# Mutating a nanobody against a DUF4249 family protein

The target is a DUF4249 family protein from Ignavibacteria, or possibly one domain of it. Its binding site spans strands and loops, with aromatic side chains among charged ones.

Target sequence: MKKFLEILLITTMLLFFSLSCREEVIEPNIFVENVNDPVQLNERNSYTFLLNANSFSMDLTVFPFINSSRSRISVTLIDYQAGYAKLTIQDYDNRERYTYFAAEDISLYTDIIDGYIPESVIIRTEDFSGKIKIELRKSL

Starting nanobody (VHH) sequence: QVQLVESGGGLVQPGGRLRLSCAASGFTSTPSVVQWYRQSPGTERELVAAIFSKGDRTDYGDSVKGRFTISRDNAKTTVYLEMNSLKPEDTATYYCSASEKSKVYWGRGTQVTVSS

Predicted complex (target, then binder):
């Protein structure tokens, strides 16, 4: 009897450890330590841009590898101080299909892009100070 | 209840000028960005201009740079689009948009027609 109860308590405690180690959706670390040195991850069906900016102006064009006419944009911005970041998405005909401005703290902005494949993503900042993450992912 | 109301559209000859107004109400604070977009039938919505609450910064679409000016009144309740040297290509419905706390709001639009 006591050994069965001890085994049950140990098993239950192991289950609690597994549950407490549950992979909660934790937003990837937005803090890139290098100032004014953007980091990009351009993978199949997933693009990520990270920047820790201090009065930074830049203009970057990237060609993601999204093979779907349906994708999701996510934007997070913390420690916003000044300036703005502009996200533009073009299709294969160079038509600007999407524009988003980040100019305040944003815990999470999301939106769906539907009806075209994102051919290019243009990220521009103007005297921008803050820590920003921009994601573009294939959506089902 | 947040509301954006555009006005000031109309018919004008090429080379003319118009001033559009976007009256904002129901916001709890000054929106972080207010934008003008335009759309012609059969085309996608195009960014025209943006004005930011912090630093009095502006941004313009390439096709209107140097011809259009976005501004805001002292009370920060109305955003203007001053349109100069108008061309037939500027014919569109012009929409006001504003962002507050990651939420985006749209007006109903005002028509601008540039024709001889």
């Amino acid at each position: 009897m006591k050994k069965f109860l001890e085994i049950l308590l140990i098993t239950t405690m192991l289950l609690f450890f597994s549950l407490s180690c549950r992979e909660e959706v934790i937003e990837p670390n937005i803090f890139v330590e290098n100032v004014n040195d953007p980091v990009q991850l351009n993978e199949r069906n997933s693009y990520t841009f990270l920047l820790n900016a201090n009065s930074f102006s830049m203009d970057l064009t990237v060609f993601p590898f999204i093979n779907s006419s349906r994708s999701r944009i996510s934007v997070t911005l913390i420690d916003y101080q000044a300036g703005y970041a502009k996200l533009t998405i073009q299709d294969y005909d160079n038509r600007e299909r999407y524009t988003y401005f980040a100019a305040e703290d944003i815990s999470l902005y999301t939106d769906i892009i539907d009806g075209y494949i994102p051919e290019s993503v243009i990220i521009r900042t103007e005297d921008f100070s803050g820590k920003i993450k921009i994601e573009l992912r294939k959506s089902l | 209840q947040v509301q954006l109301v555009e006005s000031g559209g109309g018919l004008v000859q090429p080379g003319g000028r118009l001033r559009l107004s976007c009256a904002a109400s129901g916001f709890t604070s000054t929106p972080s960005v207010v934008q003008w977009y335009r759309q012609s039938p059969g085309t996608e919505r195009e960014l025209v201009a943006a004005i930011f609450s912090k630093g009095d910064r502006t941004d313009y679409g390439d096709s209107v740079k140097g011809r259009f000016t976005i501004s805001r009144d002292n009370a920060k309740t109305t955003v203007y689009l001053e349109m100069n040297s108008l061309k037939p290509e500027d014919t569109a419905t012009y929409y006001c948009s504003a962002s507050e706390k990651s939420k985006v709001y749209w007006g109903r639009g005002t028509q601008v027609t540039v024709s001889s």

Numbering runs sequentially along each chain, not by an antibody scheme. All structures and binding effects here come from computation rather than experiment.

At the start, binder residues Val33, Gln35, Leu47, Ala50, Phe52 and Asp59 gather around target Phe101. Each step mutates the baseline, meaning the best design so far.

## Step 1: Thr58Val, Lys101Tyr, Ser102Tyr

Is the Thr58Val, Lys101Tyr, Ser102Tyr variant predicted to bind worse?

Result: Yes, far worse. In the baseline, CDR2's Thr58 grazes target Tyr84. In CDR3, the Lys101 backbone hydrogen-bonds to target Glu104, and Ser102 brushes the same loop. Two tyrosines may crowd that loop, but the variant has no reliable pose and no single mutation can be blamed. None is kept.

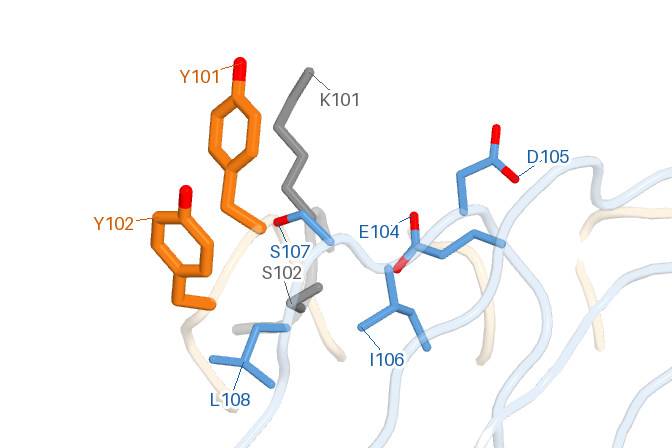
Ser102Tyr and Lys101Tyr laid onto the baseline pose near target Glu104 to Leu108, with old side chains gray, new ones orange and target residues blue. The close-ups each come from a single predicted structure, whose polar contacts are dashed; the text follows the consensus of the predictions, so the two can differ.

## Step 2: Phe52Leu, Arg57Asn, Thr58Pro

Is the predicted effect of Phe52Leu, Arg57Asn and Thr58Pro on affinity positive, negative, or null?

Result: Strongly negative, so the baseline stays. Binder Phe52 rests against target Tyr84, Phe101 and Ala103, while Arg57 forms a salt bridge with target Asp127. Asparagine lacks the charge for that bridge, and proline may distort CDR2. Either could explain why no dependable complex emerges.

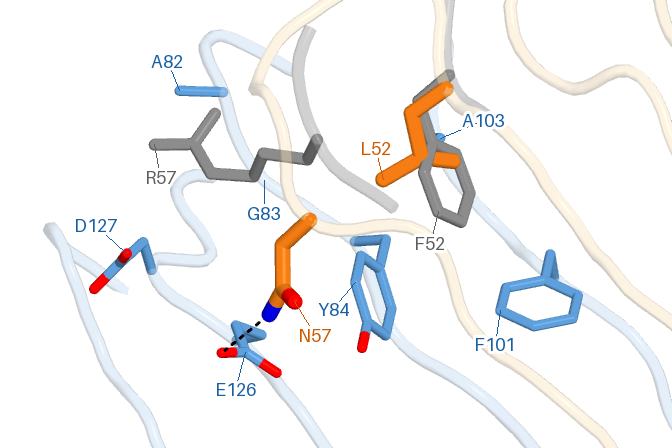
Phe52Leu and Arg57Asn with target Tyr84, Phe101, Ala103 and Asp127.

## Step 3: Ser32Lys

Is the Ser32Lys variant expected to keep, gain or lose binding?

Result: Likely to lose binding, by a wide margin. Ser32 in CDR1 sits against target Glu104 and hydrogen-bonds to it. Lysine offers a complementary charge, yet the variant cannot be placed with confidence, suggesting that a short hydroxyl side chain fits where a long one does not. Serine stays.

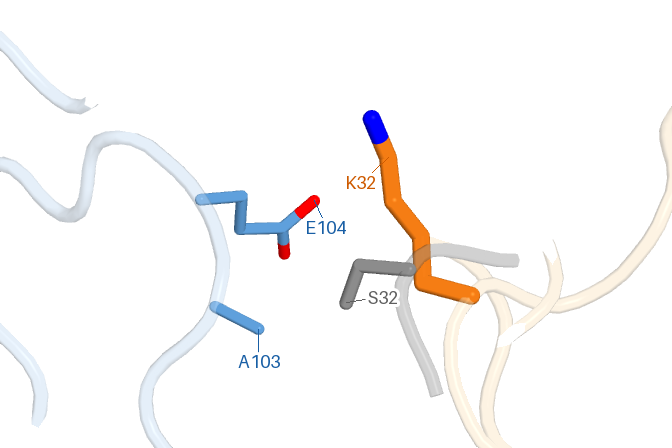
Ser32Lys with target Ala103 and Glu104.

## Step 4: Val33Phe

Is the Val33Phe variant expected to bind worse?

Result: Yes, much worse. Val33 in CDR1 is one of several side chains enclosing target Phe101. A phenyl ring could stack with it in principle, but probably overfills this shared space. No trustworthy pose is found, and valine remains.

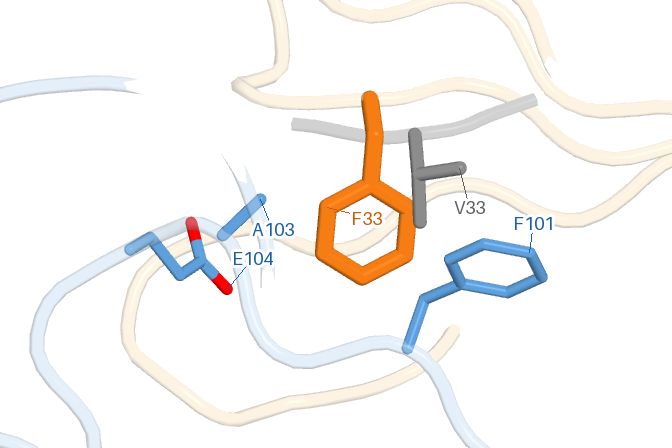
Val33Phe with target Phe101, Ala103 and Glu104.

## Step 5: Phe52Ile, Lys54Leu, Ser102Tyr

Do Phe52Ile, Lys54Leu and Ser102Tyr have a positive, negative, or null effect on computed affinity?

Result: Strongly negative, and all are dropped. The binder loses the ring that meets target Tyr84 and Phe101, and a lysine that skims target Tyr80 and Gln81. It also gains bulk beside the target's Glu104 loop. Ser102Tyr recurs from step 1, but without a credible pose or a separate test it is only a suspect.

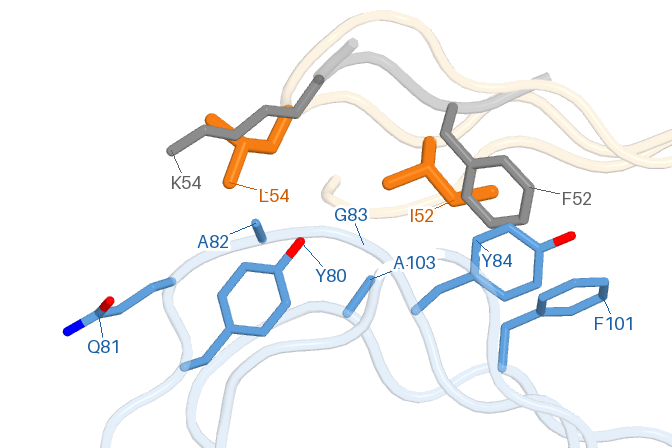
Phe52Ile and Lys54Leu with target Tyr80, Gln81, Tyr84 and Phe101.

## Step 6: Asp59Gln

Should we expect the Asp59Gln variant to keep, gain or lose binding?

Result: Likely to lose a great deal. Asp59 in CDR2 forms salt bridges with target Lys86 and Arg124, hydrogen-bonds to Tyr84 and touches Phe101. Glutamine is longer and neutral, and gives no convincing pose. The negative charge probably anchors this network, and aspartate stays.

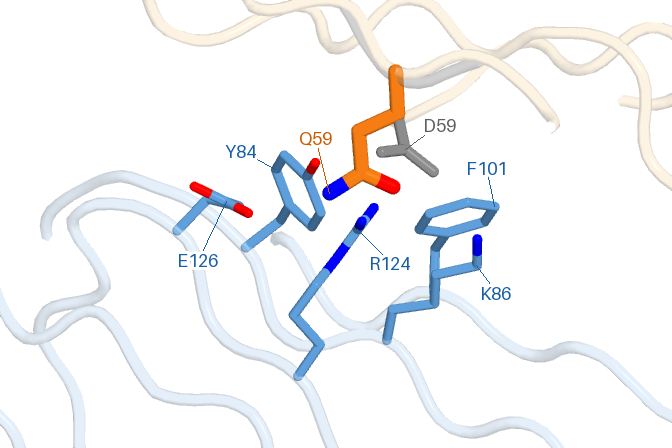
Asp59Gln laid onto the baseline pose, with target Tyr84, Lys86, Phe101 and Arg124.

## Step 7: Val33Tyr

Is the Val33Tyr variant predicted to bind worse?

Result: Yes, far worse, so it is dropped. Like phenylalanine, tyrosine replaces valine's compact contact with target Phe101 and leaves the pose uncertain. Both rings fare badly, with or without a hydroxyl, which points to size as the likely problem.

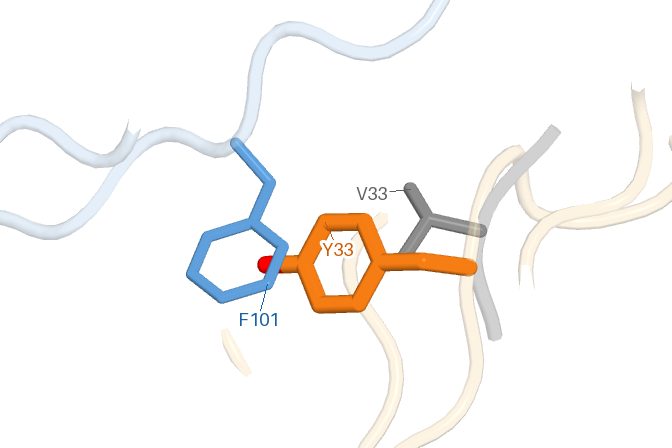
Val33Tyr with target Phe101.

## Step 8: Ser102Met

Is the modelled effect of Ser102Met on affinity positive, negative, or null?

Result: Strongly negative, and serine stays. Binder Ser102 has only glancing contact with target Glu104, Asp105, Ile106 and Tyr109, yet methionine yields no reliable complex. Such light contacts do not explain so large a loss.

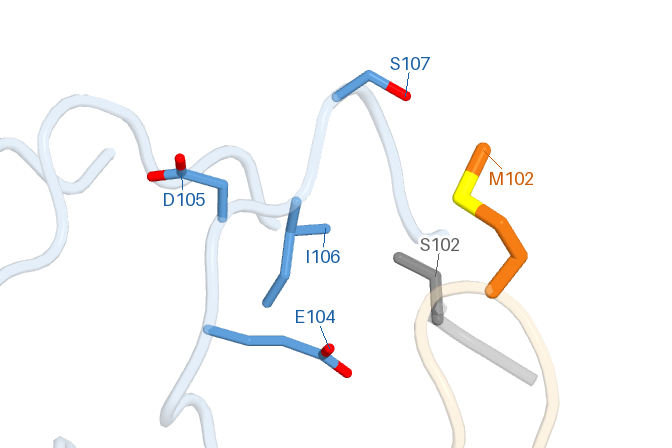
Ser102Met laid onto the baseline pose, with target Glu104 to Ser107.

## Step 9: Gly55Tyr, Arg57Met, Lys103Thr

Is the Gly55Tyr, Arg57Met, Lys103Thr variant expected to keep, gain or lose binding?

Result: Likely to lose binding heavily, so the baseline stands. Binder Gly55 and Lys103 have no consistent target contact, whereas Arg57 lies against target Gly83 and pairs with Asp127. As in step 2, removing that charge may be what unsettles the pose, though replacing a flexible glycine could also strain CDR2.

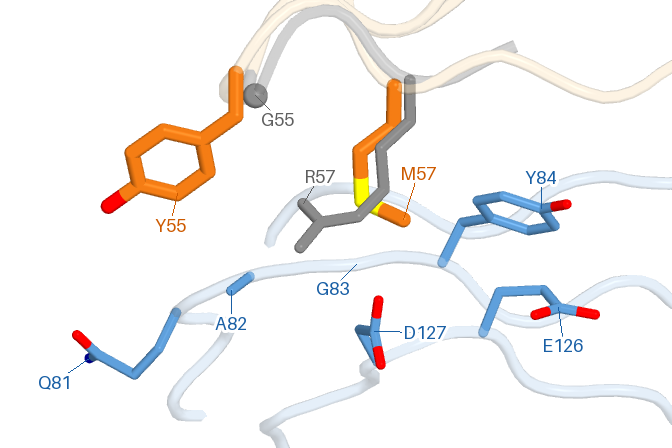
Arg57Met and Gly55Tyr with target Gly83, Tyr84 and Asp127.

## Step 10: Glu100His

Is the Glu100His variant predicted to bind worse?

Result: No, far better. Position 100 in CDR3 only grazes target Glu104, before and after, but new contacts appear elsewhere. Binder Tyr37 and Ser102 hydrogen-bond to the backbones of target Thr99 and Ser107, respectively, and binder Val104 settles against target Tyr109. Removing repulsion between two glutamates plausibly lets the binder seat more closely. Glu100His joins the baseline.

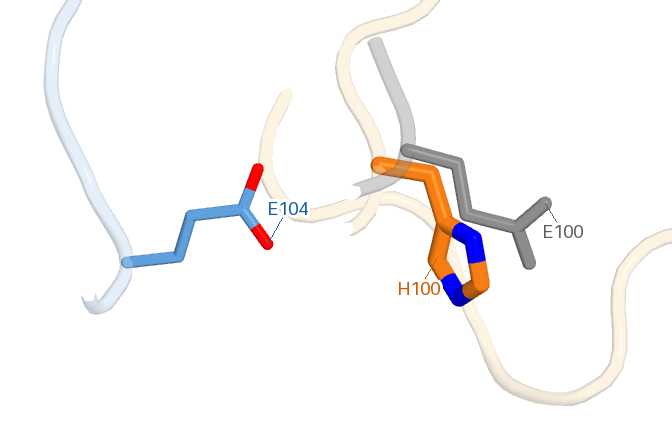
Glu100His with target Glu104.

## Step 11: Phe52Val

Is the predicted effect of Phe52Val on affinity positive, negative, or null?

Result: Positive. Valine keeps the packing with target Tyr84 and Ala103 but gives up Phe101. Hydrogen bonds from binder Tyr37 and Lys54 to the backbones of target Thr99 and Gln81 also disappear. These losses do not explain the gain, though a smaller side chain may ease crowding. Phe52Val is carried forward.

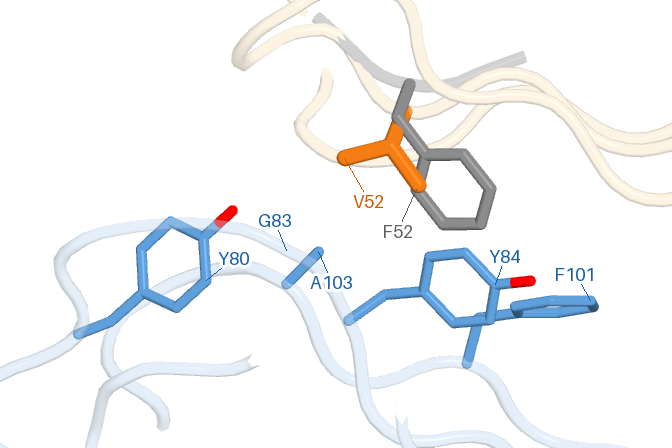
Phe52Val with target Tyr84, Phe101 and Ala103.

## Step 12: Ser32Asp

Would the Ser32Asp variant be expected to keep, gain or lose binding?

Result: Likely to lose binding sharply. The serine hydroxyl that bonds to target Glu104 gives way to a carboxylate, which probably repels it, and no secure pose results. With lysine also disfavored, this position seems to need a small, neutral side chain. Serine stays.

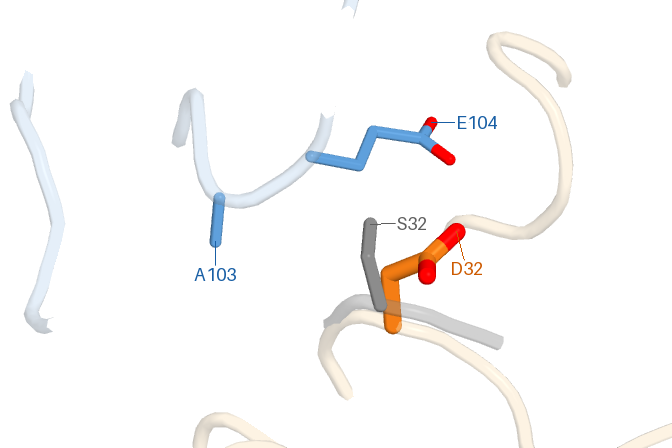
Ser32Asp with target Ala103 and Glu104.

## Step 13: Ala50Ser, Lys101Ile, Ser102Lys

Is the Ala50Ser, Lys101Ile, Ser102Lys variant expected to bind worse?

Result: Yes, far worse, and none is kept. In the baseline, Ala50 touches target Phe101, the Lys101 backbone bonds to target Glu104, and Ser102 bonds to the backbone of target Ser107. A hydroxyl beside the ring, a branched residue constraining CDR3, or the loss of serine's bond could each hurt. The uncertain pose cannot separate them.

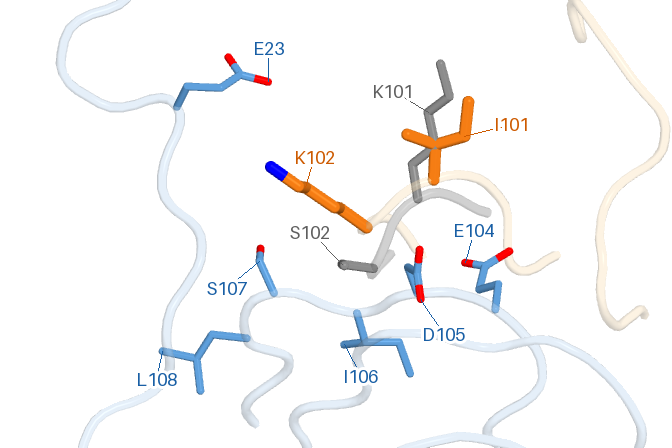
Ser102Lys and Lys101Ile with target Glu23 and Glu104 to Leu108.

## Step 14: Ser99Gln

Is the computed effect of Ser99Gln on affinity positive, negative, or null?

Result: Roughly null. Ser99 in CDR3 scarcely reaches target Phe101 and Glu104. The longer glutamine lies against target Tyr100 and Phe101 and hydrogen-bonds to the latter's backbone. The cost of ordering and burying a flexible polar side chain may offset these contacts. The baseline is unchanged.

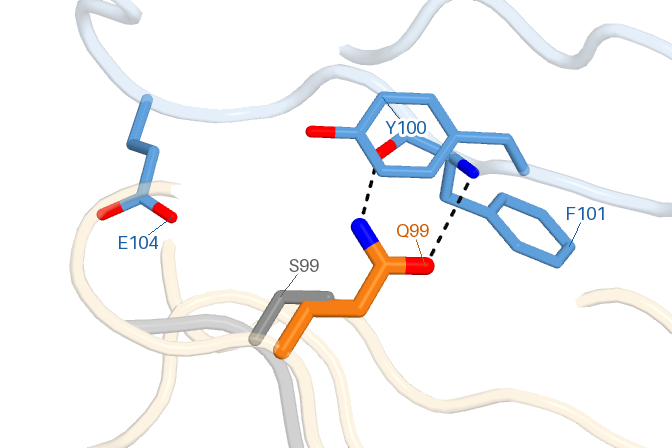
Ser99Gln with target Tyr100, Phe101 and Glu104.

## Step 15: Ser99Gln, Lys101Gly, Ser102Leu

Is the Ser99Gln, Lys101Gly, Ser102Leu variant expected to keep, gain or lose binding?

Result: Likely to gain binding. Binder Gln99 repeats its contacts from step 14, and Gly101 preserves the backbone hydrogen bond to target Glu104. Leu102 trades serine's hydrogen bond for light contact with target Ile106 to Tyr109.

Ser99Gln alone changes little, so the gain appears to need one or both of its companions. Glycine's flexibility might help accommodate leucine where methionine, on an earlier baseline, fares badly, but no variant isolates this. All three are kept.

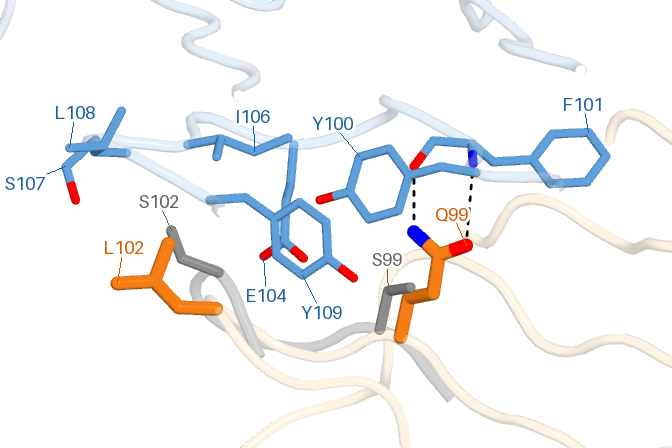
Ser102Leu and Ser99Gln with target Tyr100, Phe101 and Ile106 to Tyr109.

## The resulting design

The best design overall carries Phe52Val, Ser99Gln, Glu100His, Lys101Gly and Ser102Leu. It is predicted to bind far better than the start, with a confidently modelled interface.

Final sequence: QVQLVESGGGLVQPGGRLRLSCAASGFTSTPSVVQWYRQSPGTERELVAAIVSKGDRTDYGDSVKGRFTISRDNAKTTVYLEMNSLKPEDTATYYCSAQHGLKVYWGRGTQVTVSS

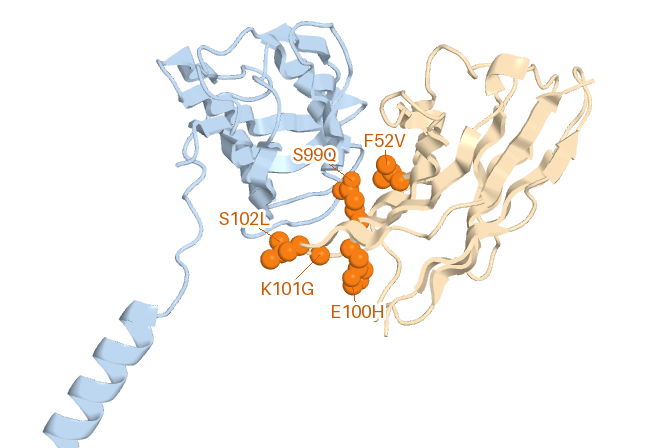
The whole final complex, with the target pale blue, the binder pale orange and side chains that differ from the start as orange spheres.

## What this target wants from a binder

Around target Phe101, the predictions favor packing by binder Val33, Gln35, Leu47 and Ala50, with Gln99 tolerated alongside. At binder positions 33 and 52, they prefer compact valine to the aromatic alternatives.

The favored designs keep their polar pairings: binder Asp59 with target Lys86, Arg124 and Tyr84, and binder Ser32 with target Glu104. Binder Arg57 and Glu44 form salt bridges to target Asp127 and Arg97, respectively, though neither is tested alone.

In CDR3, the predictions favor histidine over glutamate at 100, with Val104 against target Tyr109, and they favor Gln99, Gly101 and Leu102 as a set. They argue against a charge at binder position 32, a ring at 33, loss of the acid at 59, and methionine alone at 102.